Client: The target is Activator of Hsp90 ATPase homologue 1/2-like C-terminal domain-containing protein, from bacteria.

Target sequence: MNGIYHKIGIRAGAADVIKALTTKTGLSGWWTRQVDGLFSGGASAVGESIRFDFGHKANMEMKVQELAPQRVLWECTSGPEDWIGSHIDFKLIAGNAPDGAAMTLVHFRHQDWKNESDFTAHCSMKWATFLLSLKSLVEVGSGRPAPDDIKIDDWN

Starting minibinder: NRFAGLSEDDREDLEFYRALIEQTEEQLEASRRNGSGEDAREFQAQARLLLDHARAAIRRIESR

Here is the predicted structure of the unmutated complex.
Amino acid sequence: MNGIYHKIGIRAGAADVIKALTTKTGLSGWWTRQVDGLFSGGASAVGESIRFDFGHKANMEMKVQELAPQRVLWECTSGPEDWIGSHIDFKLIAGNAPDGAAMTLVHFRHQDWKNESDFTAHCSMKWATFLLSLKSLVEVGSGRPAPDDIKIDDWN
Amino acid sequence: NRFAGLSEDDREDLEFYRALIEQTEEQLEASRRNGSGEDAREFQAQARLLLDHARAAIRRIESR
Repeated sequence: MNGIYHKIGIRAGAADVIKALTTKTGLSGWWTRQVDGLFSGGASAVGESIRFDFGHKANMEMKVQELAPQRVLWECTSGPEDWIGSHIDFKLIAGNAPDGAAMTLVHFRHQDWKNESDFTAHCSMKWATFLLSLKSLVEVGSGRPAPDDIKIDDWN
Repeated sequence: NRFAGLSEDDREDLEFYRALIEQTEEQLEASRRNGSGEDAREFQAQARLLLDHARAAIRRIESR
């Protein structure tokens, strides 16, 4: 596998998931509290860069490459060496939960890593915890962005 | 004005959903003109579901 792959279901309509993935308030509610960028018109736009600050010199910059009804795609342009040139891909499938309520499936991929290592394994678990943070933000209004994120191993 | 009681967060959300609808309608129209086959049909189906959800979100906020 050339990257990280997770699937989650969020009990909400796709518009609310897209809001969480594209606005400053959304992104800072589930991933890290320190988010900077232009957010033209109140949301990120294709071609814009977003900076994410996790503290302790852990910073990333993402360029928005695609915004579509079923996809939010970023390229990492600055950050950990193995992340530079990688892609973060949120594919959305709108549908229903078994009980009939709206549900959006998120097929998450972090692809095109330079190297696969212990850092990749660590990031796989961190992405899983942040995807659960995203689910909680959208479903109940409260996520766990850095610095309040779940710590998982000896690198947190 | 019956919207005068909306919070600043509500107004920002309305602006977001309205912009999302406009963008999605443009993408849907372009796909209907230029697209064909299974990929275009799937895109159009997801776009329609997105529009439905955004419109419902607006109705919820406006009913507050």

Consultant: All structures and effects here come from computer prediction, so real binding may differ.

Client: What does D13V do to the binder?

Consultant: It is predicted to weaken binding greatly. D13, in the binder's first helix, forms a salt bridge with the target's K19. Valine still touches that lysine but cannot pair with its charge, which probably explains the loss. The starting design remains the parent.

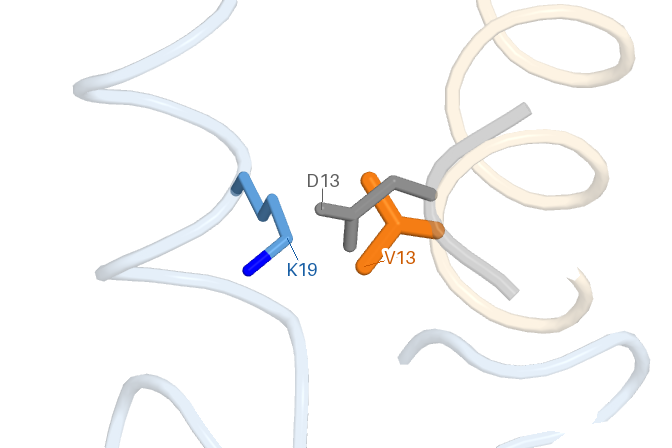
D13V beside the target's K19, with the old side chain gray, the new one orange and target residues blue. In every panel, a dashed line is a polar contact in that particular model; the description keeps to bonds found in a majority of the models.

Client: And T24L, further along that helix?

Consultant: The predicted effect is strongly negative. Threonine only grazes the target's P69, while leucine rests against it. The binder's R60 gains a salt bridge to the target's D16, but Q27 loses its hydrogen bond to the backbone of target L67. The extra bulk may shift the helix.

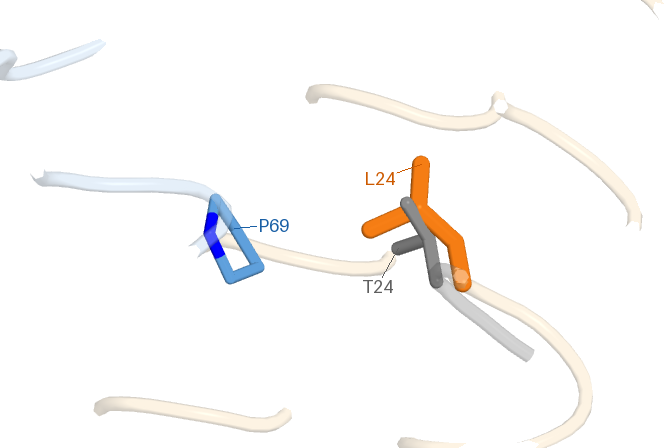
T24L and the target's P69.

Client: How does F43A fare, in the second helix?

Consultant: It is expected to reduce affinity. The phenylalanine ring covers the target's P69 and Q70, whereas alanine holds no lasting contact. The binder's A47 also leaves P69 and the Q27 hydrogen bond goes, so the ring seems to help seat this region.

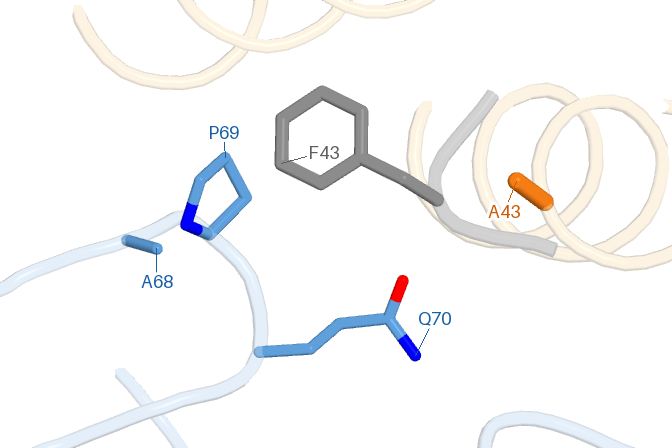
F43A with target residues A68, P69 and Q70.

Client: What about Y17T, back in the first helix?

Consultant: That swap is predicted to be severely damaging. Tyrosine lies against the target's A15 and hydrogen-bonds to its D16. Threonine has a hydroxyl too, but presumably lacks the reach. The variant has no reliable modelled placement, so its contacts cannot be described.

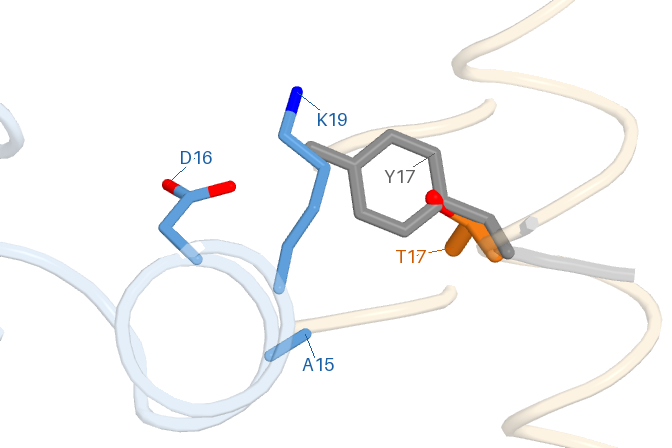
Y17T near the target's A15, D16 and K19.

Client: What happens with Q46L?

Consultant: This variant is far inferior by the score. From the second helix, glutamine fits against the target's Q70, I93 and A94 and hydrogen-bonds to the A94 backbone. Leucine cannot form that bond and merely skims P69, Q70 and A94, suggesting the site needs a polar tip.

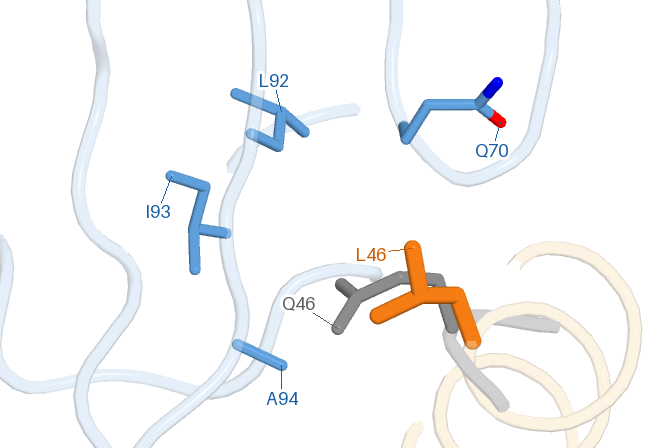
Q46L among target residues Q70, L92, I93 and A94.

Client: And Y17A?

Consultant: A large drop in affinity is expected. Alanine offers neither the ring that meets the target's A15 nor the hydroxyl for its D16, and again the binder's position is too uncertain to interpret.

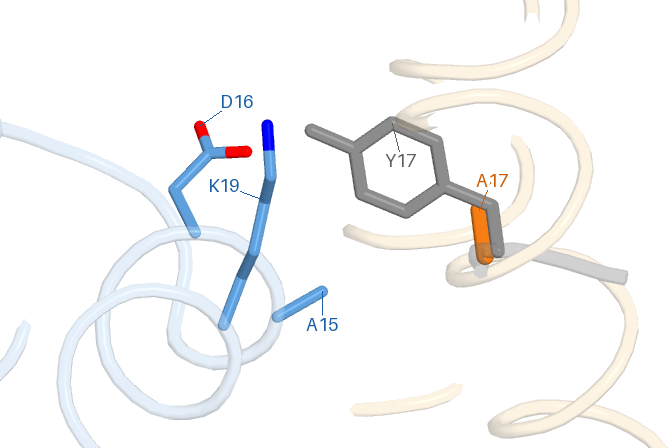
Y17A with the target's A15, D16 and K19.

Client: What does H53D do, in the second helix?

Consultant: It is expected to enhance affinity, and the variant becomes the parent. Like histidine, aspartate touches the target's G13 and hydrogen-bonds to the A14 backbone, so the contacts alone do not explain the gain. A14 begins a target helix, however, where exposed backbone NH groups and a partial positive charge may favor a carboxylate.

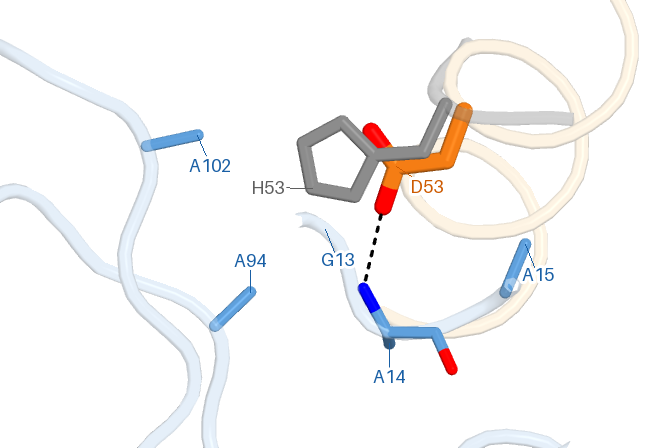
H53D with target residues G13, A14, A15, A94 and A102.

Client: How does L50V compare with that parent?

Consultant: It is predicted to be tolerated, with no clear gain, so leucine stays. In the second helix, leucine spans the target's A14, A15, I18 and P69, while valine retains only I18 and P69. The binder's Q46 gains a hydrogen bond to the P69 backbone, which may compensate.

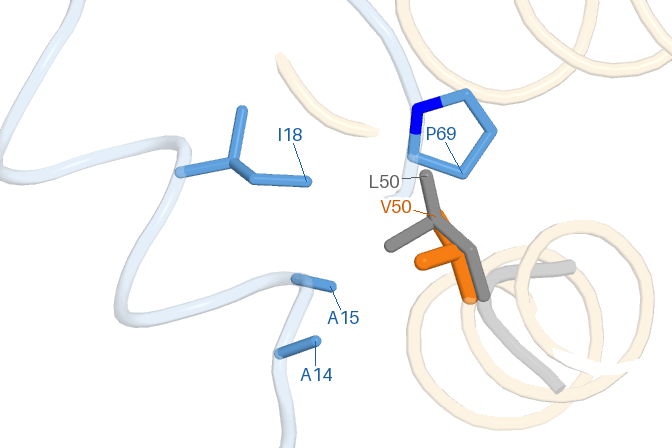
L50V facing the target's A14, A15, I18 and P69.

Client: What about Y17R?

Consultant: Binding is predicted to weaken sharply. In this parent, tyrosine touches the target's A15 and K19 and hydrogen-bonds to D16. Arginine makes a salt bridge with D16 but gives up the other contacts, and the binder's D53 switches its backbone bond from target A14 to A15. Charge pairing apparently cannot replace the ring's fit.

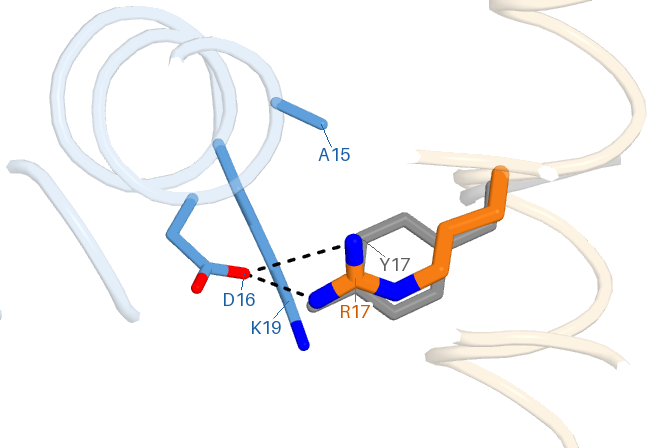
Y17R alongside target residues A15, D16 and K19.

Client: And F3E, in the binder's opening loop?

Consultant: The predicted effect is neutral, and the parent is unchanged. Neither side chain makes sustained contact with the target, which probably explains why so large a chemical change matters so little.

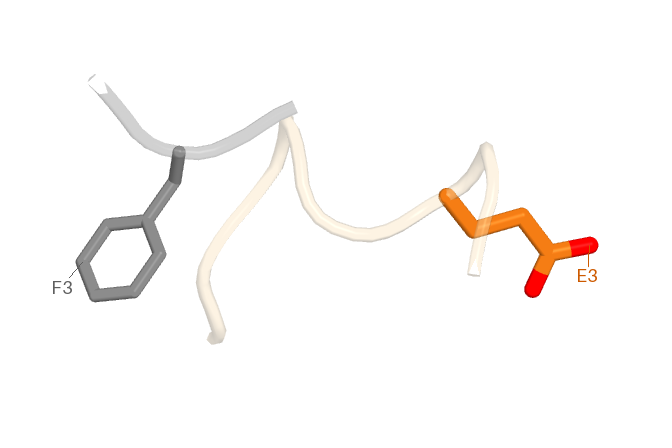
F3E, with the old binder laid onto the new pose and no target residue close enough to draw.

Client: How does Y17W fare?

Consultant: It is inferior by the score, though less so than the other swaps here. Tryptophan lies against the target's A15, D16 and K19 but lacks tyrosine's hydrogen bond to D16. The binder's L20 also loses target A15, and D53 loses G13. An aromatic ring seems to do part of the job, with tyrosine's size and hydroxyl supplying the rest.

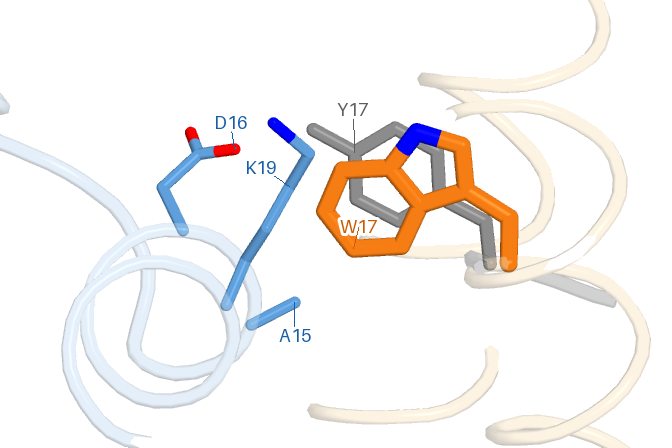
Y17W next to the target's A15, D16 and K19.

Client: What does Q27M do, late in the first helix?

Consultant: Affinity is expected to stay about level, so glutamine is kept. Its hydrogen bond to the backbone of target L67 gives way to light methionine contacts with L67, A68 and P69. The bond therefore looks dispensable, and its loss alone probably does not explain T24L or F43A.

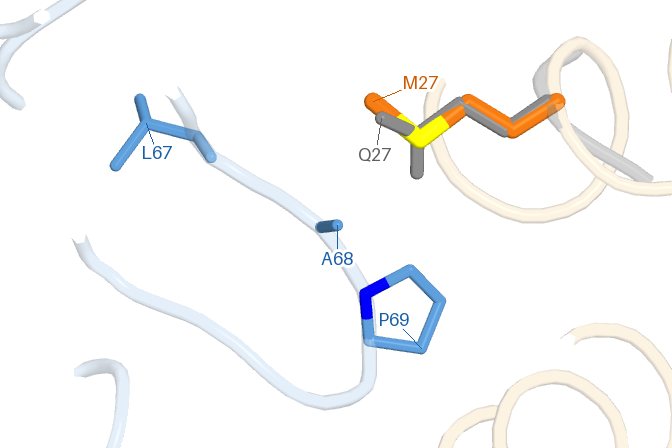
Q27M with target residues L67, A68 and P69.

Client: And L20W, in the same helix?

Consultant: The predicted effect is heavily negative. Leucine touches the target's A15, and tryptophan extends to I18 and P69 as well. Yet the binder's L50 loses I18, and D53 loses its bond to the A14 backbone. The large ring likely crowds a patch that the second helix already occupies.

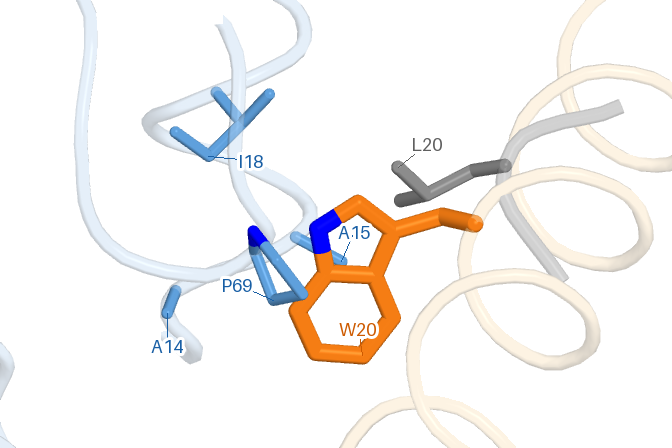
L20W by the target's A14, A15, I18 and P69.

Client: What about Q23L?

Consultant: This first-helix swap is predicted to be tolerated but brings no advantage, and it is not carried forward. Glutamine only brushes the target's L67 and leucine finds no stable partner, so little seems at stake.

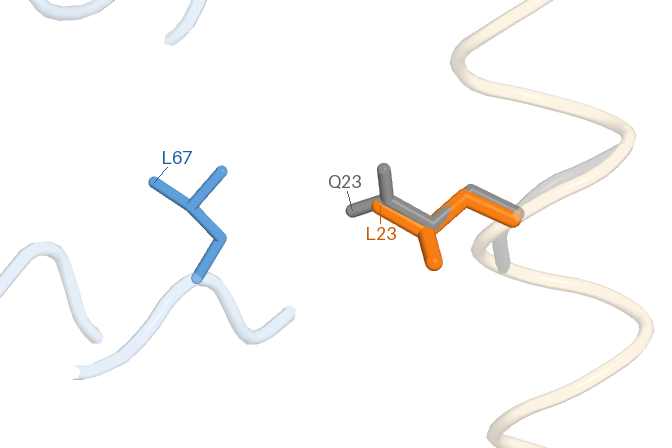
Q23L and the target's L67.

Client: What happens with A57N, in the second helix?

Consultant: It is predicted to strengthen binding, giving a new parent that also retains H53D. Alanine has no regular target contact, and asparagine just reaches the target's A15 and D16. The benefit may be indirect: the binder's D53, a turn away, now touches A15 and bonds to its backbone as well as that of A14, while Q46 regains contact with target I93.

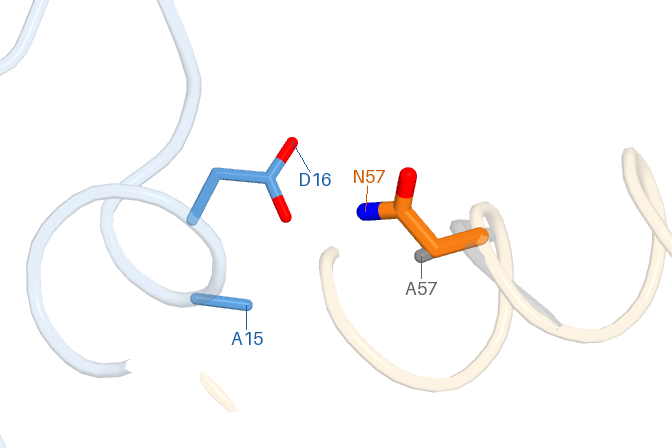
A57N near target residues A15 and D16.

Client: How does D53E compare?

Consultant: It is expected to reduce affinity. Glutamate keeps aspartate's contacts and adds a hydrogen bond to the backbone of target D16, but brings its negative charge close to that acidic residue. The binder's Y17 also loses target A15, and Q46 loses Q70 and I93. Repulsion and extra length probably outweigh the added bond.

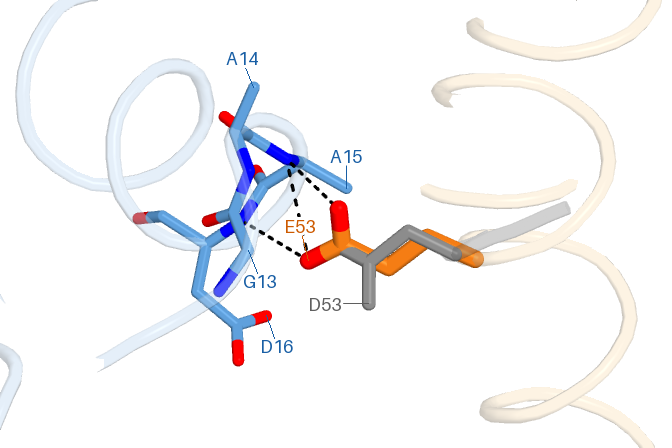
D53E with the target's G13, A14, A15 and D16.

Client: And E15V, in the first helix?

Consultant: No real change in affinity is predicted, so the parent stands. Glutamate has no persistent target contact and valine scarcely reaches the target's G41, consistent with a position at the rim of the interface.

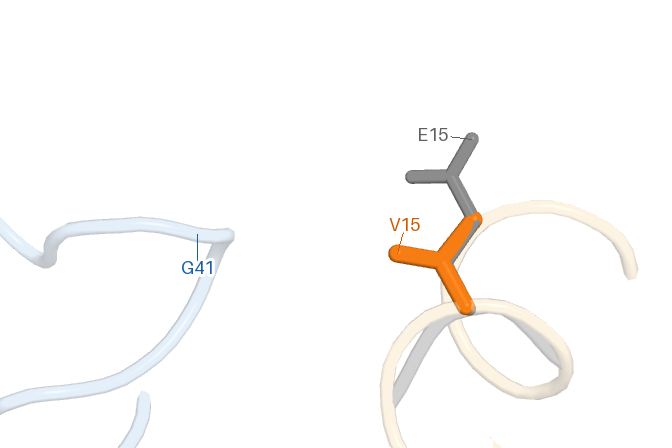
E15V and the target's G41.

Client: Which design comes out best overall?

Consultant: The one carrying H53D/A57N. It is far superior to the start by the score, and its interface is predicted with confidence.

Final sequence: NRFAGLSEDDREDLEFYRALIEQTEEQLEASRRNGSGEDAREFQAQARLLLDDARANIRRIESR

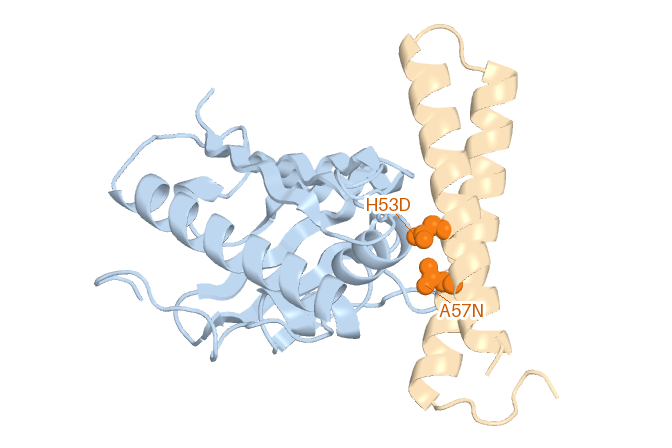
The final complex, with the target pale blue, the binder pale orange and the side chains changed by H53D/A57N as orange spheres.

Client: So what does this target want from a binder?

Consultant: The predictions favor a nonpolar core surrounded by precisely placed polar groups. On the first helix, they favor acidic D13 opposite the target's K19, and Y17 with its ring on target A15 and its hydroxyl toward D16. The binder's F16 covers target I18, K19, T23 and A43, though no variant tests it.

On the second helix, they favor a large ring at 43 over the target's P69, glutamine at 46 for the A94 backbone, and leucine or valine at 50 against I18 and P69. A short acid at 53 suits the backbone of target A14 and A15, with asparagine at 57 beside it. Binder positions 3, 15, 23 and 27 each tolerate the swap tried.

The predictions argue against extra bulk at 20 or 24, trimming F43, replacing Y17, putting nonpolar side chains at 13 or 46, and lengthening the acid at 53 toward the target's D16.